Side-chain replacements in a minibinder against a hydroxymethylpyrimidine kinase

The starting design is a 90-residue helical minibinder modelled with its third and fourth helices against the bifunctional hydroxymethylpyrimidine kinase/phosphomethylpyrimidine kinase of Eubacteriales, possibly a single domain of that enzyme. The structures, and the binding changes judged from each variant's interface, are computed rather than measured.

Target sequence: MVTPNLTEALILIGENLNNTNLNESNLVNIAKQVSNLGPSKVVITGIKIKDYIYNLSFDKNLDEAYFTSSPFNNISYSGTGDIFTSILTGMILNGHSLKNSVIKANNFISNVISYTSKFDTDRNDGVMFEMFLNELTN

Starting design: SREMILDTIDRVLAIMEEVSGRSSDPRVKAMVRRNGRRARRMRRESARTGRLSDPAAIIMFAGLAAILRRAGYSSLETRAIILDTVEDLL

In silico complex, binder last:
């Protein structure tokens, strides 16, 4: 499985963002092309379209694509991709499906970004990850 | 399963020790010592219970991510290494 952002996914398949129309059909085709490089499971993260951020999961074995969405608040935080993958990997280890793991990771990251934005922190300092770990136990 | 959880913790520990052995950075070595102690505690608890809580798993992988990034791995490489620890479950 690989978890590229959109820019990384385009680089992997030899495409350019300027030549890519960001609609559902084309995004699914990008995920399929990434999967054809080897990985049976692909998660393209951080797809920004207007007022929303999307994550696209694709499972080649099921021929299934699934989009998660959350509101885009024009704030970007360093390290969000590594934390997303850490959550995803932890959920997979505990027997959650790919789809449920992406949903949980999306919701956790959205909550952490919302909380962190209230404290006027430097975006390069990353998200307030540790405070939300207790939410996963409840 | 218990066996899958313990095998994954052992893979994470092995990666951390390998990175520490290749690094001259005292920060990397200190991070490996701290994260290694925590992962070994998690392993003992999981061996007893057959379980690893969602927060414990996430902290373990986030700790590995931080070590790899400090050791000079790219974000893409870091994510690939973490996902590879559970490849058998995919």
């Amino acid at each position: 499985m690989v978890t590229p952002n959109l820019t990384e996914a385009l680089i992997l398949i030899g495409e350019n963002l300027n030549n890519t129309n960001l609609n559902e059909s084309n995004l699914v085709n990008i995920a399929k092309q990434v999967s054809n490089l080897g990985p049976s499971k692909v998660v393209i993260t951080g797809i920004k379209i207007k007022d929303y951020i999307y994550n696209l999961s694709f499972d080649k074995n099921l021929d299934e694509a699934y989009f998660t969405s959350s509101p885009f608040n024009n704030i970007s935080y360093s390290g969000t991709g590594d934390i997303f993958t850490s959550i995803l990997t932890g959920m997979i280890l505990n027997g959650h499906s790919l789809k449920n793991s992406v949903i949980k990771a999306n919701n956790f990251i959205s909550n952490v970004i919302s909380y962190t934005s209230k404290f006027d922190t430097d975006r390069n300092d990353g998200v307030m990850f540790e405070m939300f770990l207790n939410e996963l136990t409840n | 399963s218990r066996e899958m959880i313990l095998d994954t913790i052992d893979r994470v520990l092995a990666i951390m020790e390998e990175v520490s052995g290749r690094s001259s950075d005292p920060r990397v070595k200190a991070m490996v010592r701290r994260n290694g102690r925590r992962a070994r505690r998690m392993r003992r608890e999981s061996a007893r219970t057959g379980r690893l809580s969602d927060p414990a798993a996430i902290i373990m992988f986030a700790g590995l991510a931080a070590i790899l990034r400090r050791a000079g791995y790219s974000s893409l490489e870091t994510r690939a290494i973490i996902l590879d620890t559970v490849e058998d479950l995919l």

Binder I58, F61, I82 and V86 cover the target helix running from S86 to L93. Binder R69 and R79 meet an acidic patch formed by target D82 and E8, and the binder's C-terminus lies beside target M1 and K41. Below, replacements are always in the binder, and residue names refer to the target unless marked "binder". Each candidate is made from, and compared with, the best design so far, called the parent.

The first candidate changes P to I at position 55 and V to E at position 86. The proline rests on L136 and T137, and the valine on T89, I92 and L93. The pair is predicted to diminish binding sharply, so the parent is kept. The isoleucine retains L136, but the glutamate only grazes its neighbours, and a charge probably suits this nonpolar patch poorly.

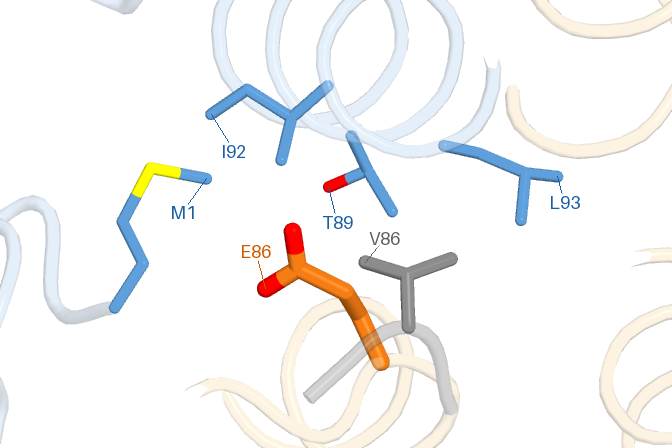
V to E at position 86 beside target M1, T89, I92 and L93, with the old side chain gray, the new one orange and target residues blue. Throughout, dashed lines are the polar contacts of just the one model drawn; the discussion ignores those that don't recur across predictions.

The next changes D to N at position 54, A to E at 57, L to N at 76 and R to Y at 79. The aspartate hydrogen-bonds to N94, the alanine faces G90, the leucine brushes E8, and the arginine forms salt bridges with E8 and D82. This set is predicted to be very harmful. No reliable placement emerges, so the cause is uncertain, although lost charge pairing and crowding at G90 are both plausible.

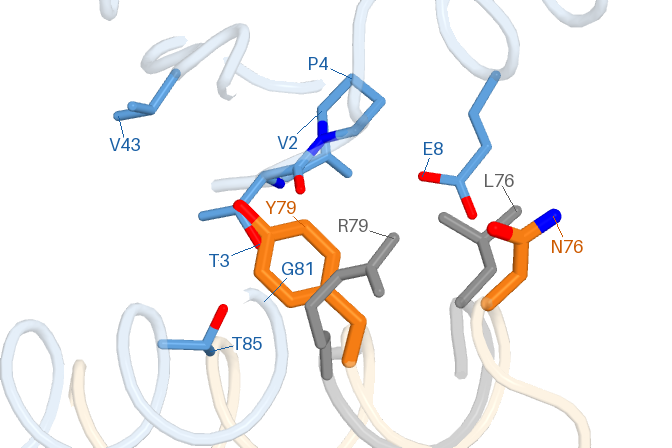
R to Y at position 79 and L to N at 76, overlaid on the parent's pose near target T3, E8, G81 and T85.

Another candidate combines L to P at position 76, R to E at 79 and L to R at 89, replacing side chains near E8, on the acidic patch, and against I92 and L93, respectively. Predicted binding is diminished. The proline and new arginine make no consistent contact, while the glutamate sits near the like charge of D82. Repulsion may contribute, as may a proline within a helix.

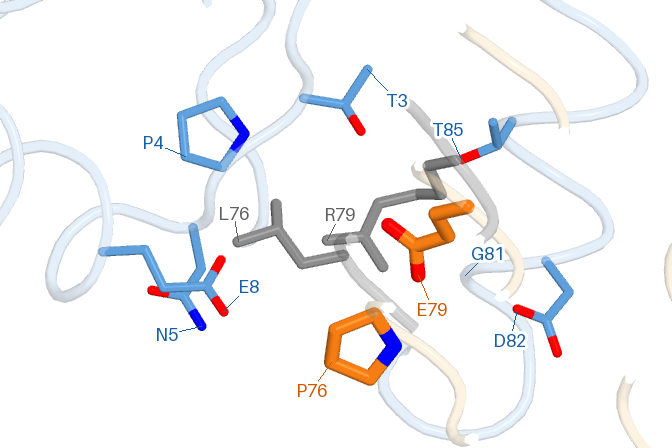
R to E at position 79 and L to P at 76 near target T3, E8, D82 and T85.

P to L at position 55 is paired with F to E at 61. The proline lies by L136 and T137, and the ring spans S86, T89, G90 and L93. The predicted harm is large, and the binder has no dependable pose. Burying a carboxylate mid-interface would be costly, though the replacements are not separated.

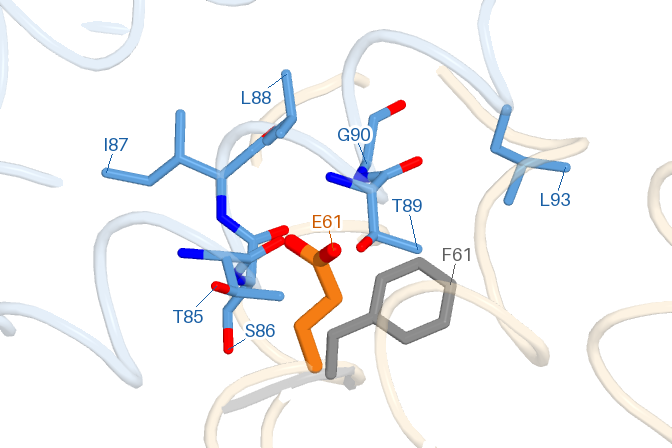
F to E at position 61, overlaid on the parent's pose near target S86, T89, G90 and L93.

The same ring changes from F to Y at position 61, alongside I to M at 5 and L to V at 89, where the old residues skim L93 and touch I92 and L93, respectively. The combination is predicted to be harmless, and the parent stays. The tyrosine covers S86, T89 and G90, with a backbone hydrogen bond to S86, and the valine keeps I92. Similar shapes apparently serve about equally well.

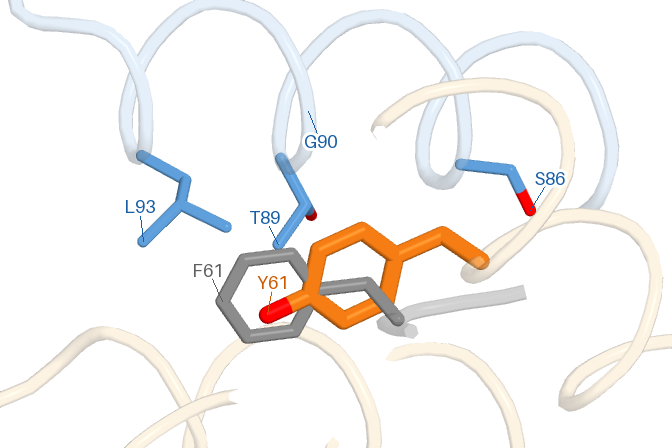
F to Y at position 61 with target S86, T89, G90 and L93.

The following candidate has L to A at position 76, which lightly touches E8, and L to V at 90, which lies against M1, K41 and I92. Predicted binding is essentially unchanged. The valine has no lasting contact, suggesting that the terminal leucine's packing is dispensable here.

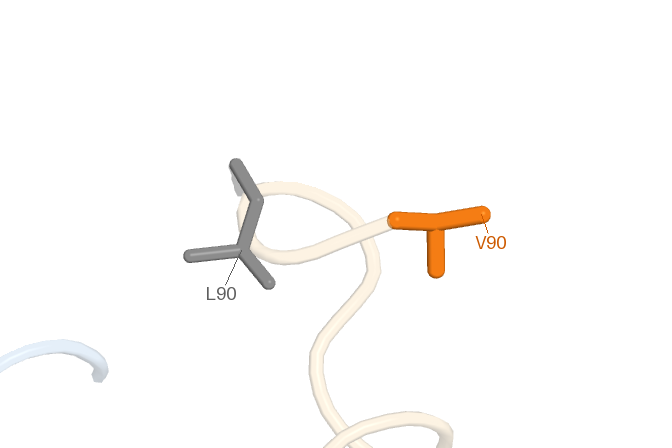
L to V at position 90, with the old binder overlaid on the new pose and no target residue near enough to draw.

Next come M to I at position 4, I to A at 59 and L to F at 90. The old residues brush L93, rest on L133, and contact M1, K41 and I92, respectively. These too are predicted to be harmless, without a gain. The phenylalanine keeps the leucine's partners and the alanine nearly loses L133, so bulk at position 59 seems optional.

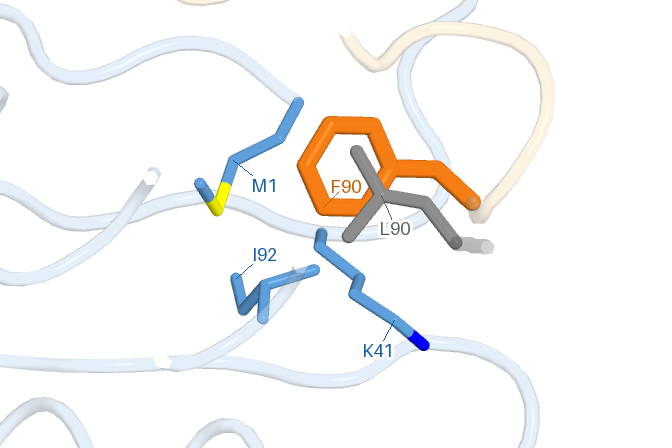
L to F at position 90 with target M1, K41 and I92.

I to L at position 5, F to L at 61 and L to I at 90 alter residues near L93, over the central helix and by the target's N-terminus. The result is predicted to be harmful. Position 5 now reaches L93, but position 61 loses G90 and L93, and position 90 loses I92. These small losses may add up, though none is isolated.

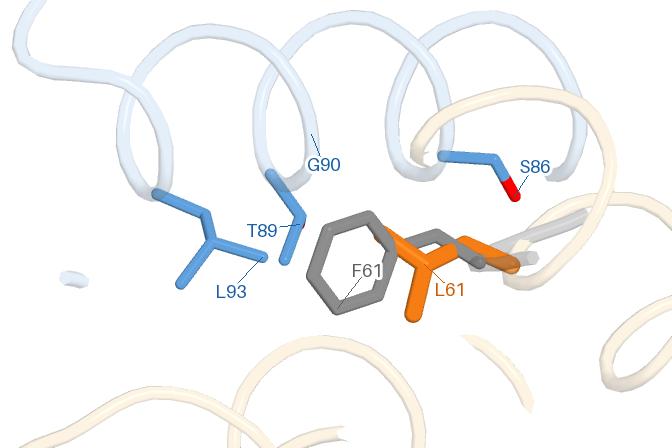
F to L at position 61 with target S86, T89, G90 and L93.

A further candidate changes T to L at position 8, which touches L93, and L to H at 90, which adjoins M1, K41 and I92. It is predicted to diminish binding greatly. The new leucine keeps L93, the histidine disengages, and binder F61 loses L93. Since valine at 90 also disengages without harm, the contacts do not explain the size of the drop.

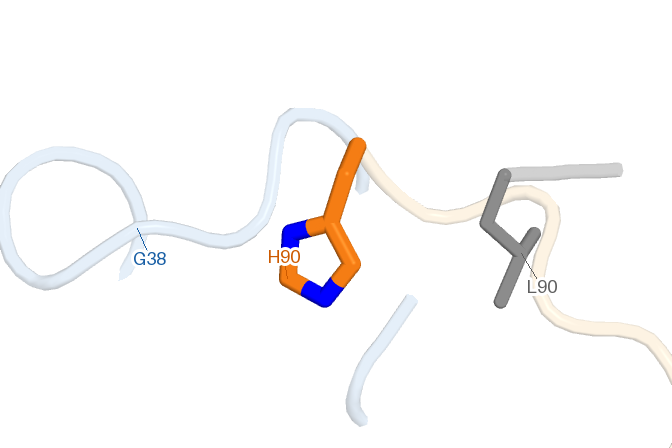
L to H at position 90 near target G38, with the old binder overlaid on the new pose.

S to T at position 53, D to M at 54, P to V at 55 and V to M at 86 arrive together. The serine and aspartate lie at N94, the proline at L136 and T137, and the valine at T89, I92 and L93. Predicted binding falls steeply. The methionines both find nonpolar partners, but binder A57 loses G90 and binder A62 loses F129, hinting that the longer side chains displace the third helix.

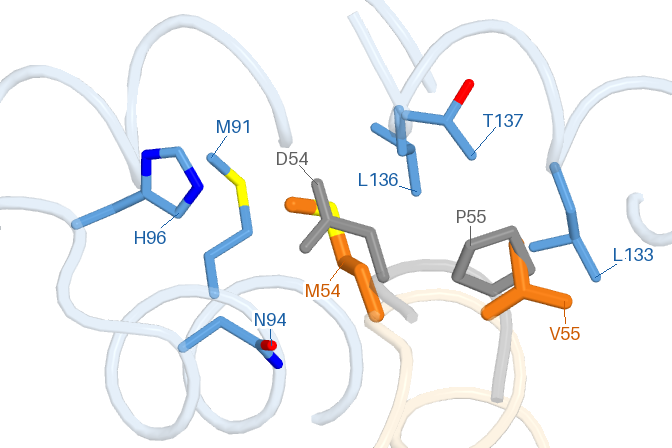
D to M at position 54 and P to V at 55 near target M91, N94, H96, L133 and L136.

The next set is T to V at position 8, A to S at 65, T to S at 85 and L to S at 90. Position 8 touches L93, position 65 skims D82 and S86, position 85 skims T89, and position 90 meets M1, K41 and I92. It is predicted to be harmful. The terminal serine only brushes K41 and binder V86 loses L93, so thinner nonpolar cover may be responsible.

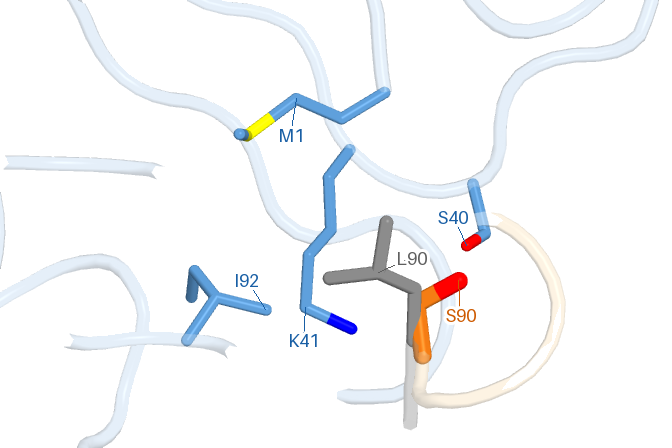
L to S at position 90 with target M1, S40, K41 and I92.

Another has M to Q at position 4, L to M at 83 and L to I at 89. The methionine grazes L93, the first leucine contacts M1, V2, T3 and T85, and the second I92 and L93. These are predicted to diminish binding. Contacts with V2, T3 and I92 are lost, but other candidates shed them without harm, so the cause is unclear.

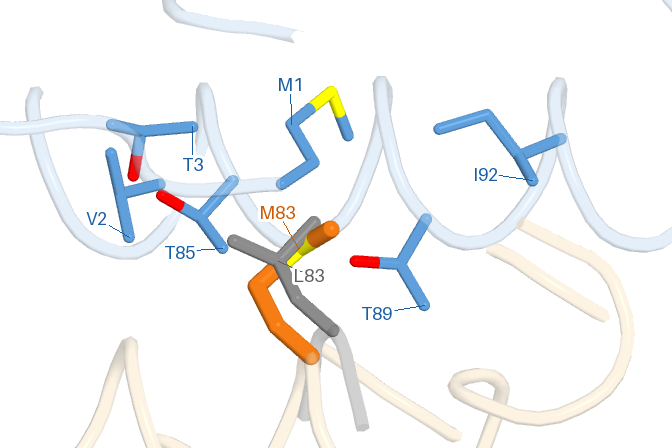
L to M at position 83 with target M1, V2, T3 and T85.

T to V at position 8 returns with I to R at 59 and L to A at 83, whose old residues touch L93, L133, and the target's N-terminus and T85, respectively. This candidate is predicted to boost binding and becomes the parent. The valine keeps L93, and the arginine lies along L133 while hydrogen-bonding to N134. The alanine touches only M1, perhaps leaving room for the new hydrogen bond from binder E87 to the M1 backbone. Credit cannot be assigned to one replacement.

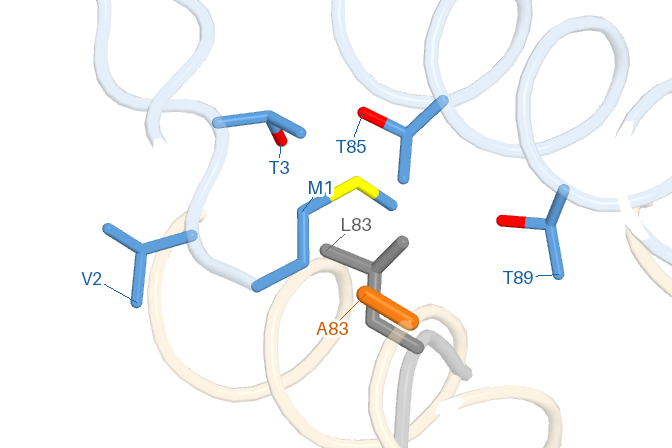
L to A at position 83 with target M1, V2, T3 and T85.

On this parent, L to Q at position 52, I to F at 58 and A to K at 65 replace a residue backbone-bonded to N94, one nestled against I87, F108 and F129, and one skimming D82 and S86. They are predicted to be strongly harmful, and are dropped. The glutamine bonds to N94, the ring reaches I83 and L133, and the lysine pairs with D82. Yet binder R59 and R79 lose packing, suggesting that the added bulk disturbs the fit.

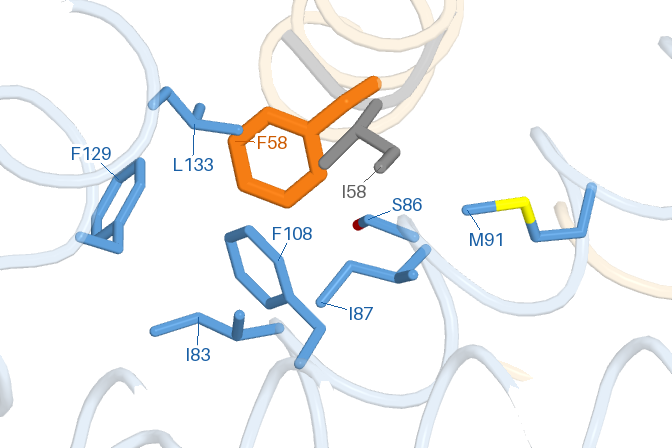
I to F at position 58 among target I83, S86, I87, F108, F129 and L133.

The next candidate takes F to I at position 61, E to D at 87 and L to H at 89, altering the ring on the central helix, the bond to M1 and the contact with I92 and L93. Predicted binding holds about level, and the parent is retained. The isoleucine keeps only S86 and T89, and the other two disengage. New hydrogen bonds from binder S53 to N94 and binder D54 to H96 may compensate, so a ring is evidently not essential.

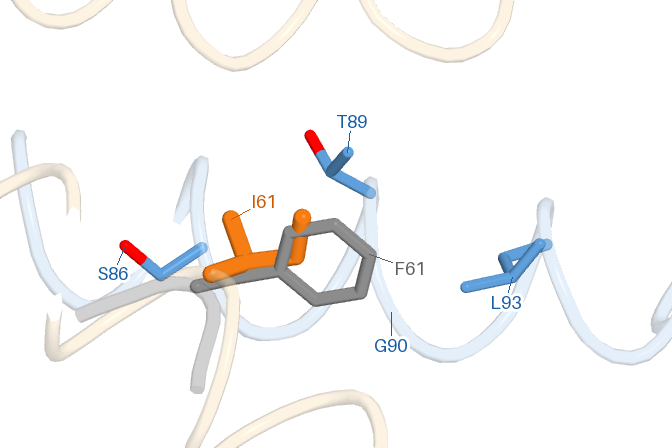
F to I at position 61 with target S86, T89, G90 and L93.

F to Y at position 61 is then combined with R to E at 79, exchanging the central ring and the arginine that bridges E8 and D82. The pair is predicted to be harmful. The tyrosine sits as before, while the glutamate forfeits the salt bridges and approaches D82. Because tyrosine was tolerated earlier, charge reversal is the likelier cause.

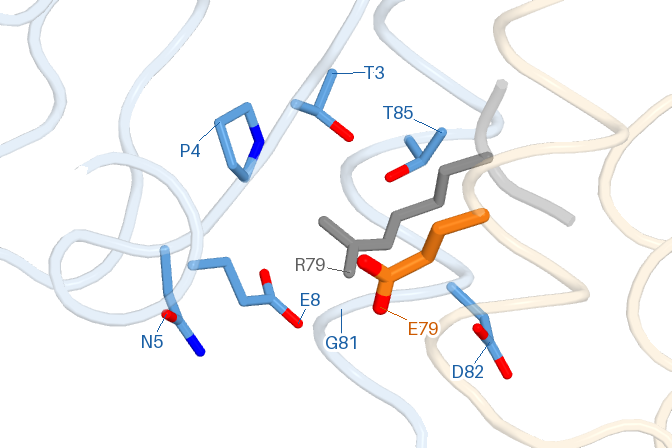
R to E at position 79 with target T3, E8, D82 and T85.

P to K at position 55, which touches L136, accompanies E to D at 87, which bonds to the M1 backbone. Together they are predicted to be helpful, and both are carried forward. The aspartate preserves its bond, and the lysine hydrogen-bonds to the backbone of L133 and L136. Its amine may suit the exposed carbonyls at the end of that target helix.

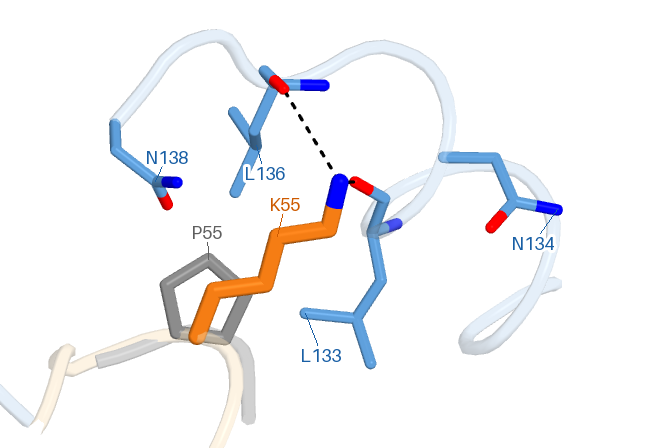
P to K at position 55 with target L133, N134, L136 and N138.

F to W at position 61 and L to V at 90 follow, replacing the residues over S86 to L93 and beside M1, K41 and I92. A large loss of binding is predicted, so the parent stands. The tryptophan keeps the ring's partners, but binder R79 loses its bridge to D82 and binder V86 loses I92. Valine at 90 was tolerated on an earlier parent, which points tentatively to an oversized ring.

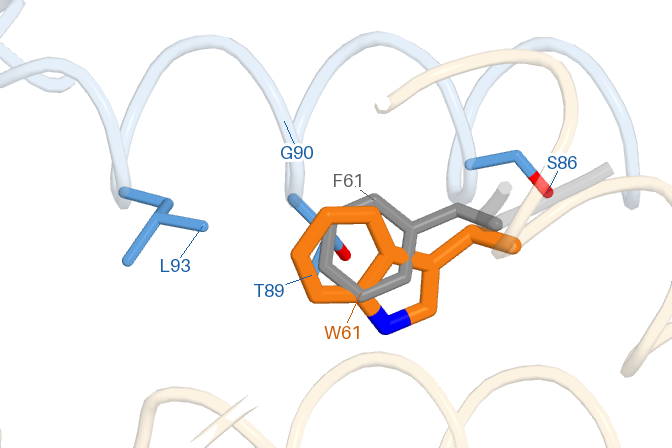
F to W at position 61 with target S86, T89, G90 and L93.

Another candidate changes D to V at position 54, K to P at 55, L to F at 76 and V to I at 86. The aspartate contacts M91 and N94, the lysine bonds to L133 and L136, the leucine touches E8, and the valine T89 and I92. The set is predicted to boost binding and is adopted. The new valine meets N94 and L136, the restored proline L133 and T137, the phenylalanine E8 and L12, and the isoleucine adds L93. Wider nonpolar contact probably outweighs the lost hydrogen bonds.

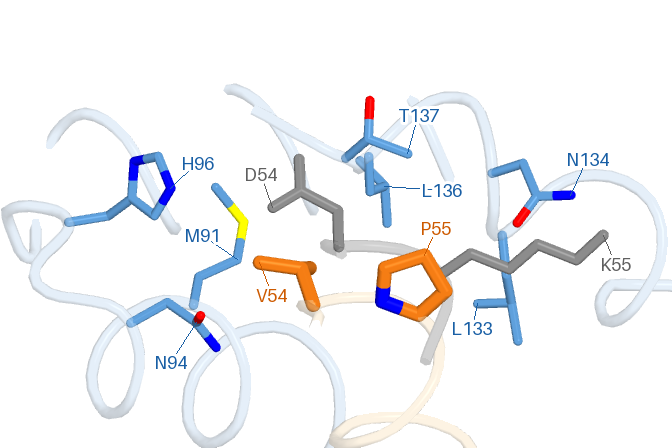
D to V at position 54 and K to P at 55 near target N94, L133, L136 and T137.

This last candidate is the best overall, with a confidently modelled interface and predicted binding far stronger than at the start. It carries binder V8, V54, R59, F76, A83, I86 and D87.

Final design: SREMILDVIDRVLAIMEEVSGRSSDPRVKAMVRRNGRRARRMRRESARTGRLSVPAAIRMFAGLAAILRRAGYSSFETRAIIADTIDDLL

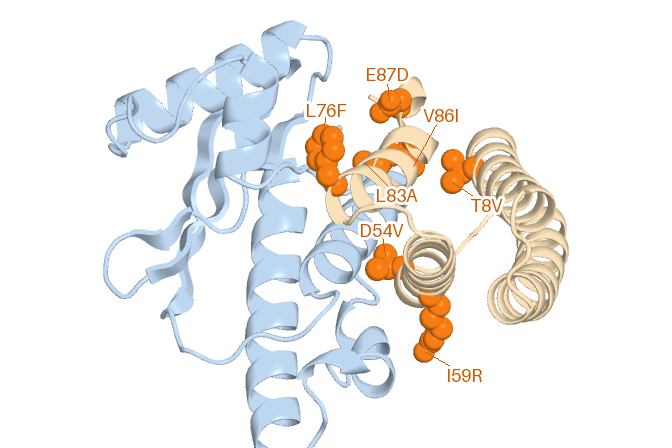
The final complex, with the target pale blue, the binder pale orange and side chains that differ from the start as orange spheres.

The predictions favor a binder that covers target S86 to L93 with moderately sized nonpolar side chains: isoleucine at binder position 58, phenylalanine at 61 (with tyrosine or isoleucine tolerated), valine or isoleucine at 86, and a small alanine at 57 opposite G90. The acidic patch at E8 and D82 suits arginines at 69 and 79. Around the rim, the favored combination has valine at 54, proline at 55, arginine at 59, phenylalanine at 76, and alanine at 83 with an acid at 87 beside M1, while positions 89 and 90 accept some variation. Since all replacements were tested in groups, these preferences are inferences. The predictions argue against glutamate at 61, 79 or 86, and against added bulk in the centre, such as phenylalanine at 58 or tryptophan at 61.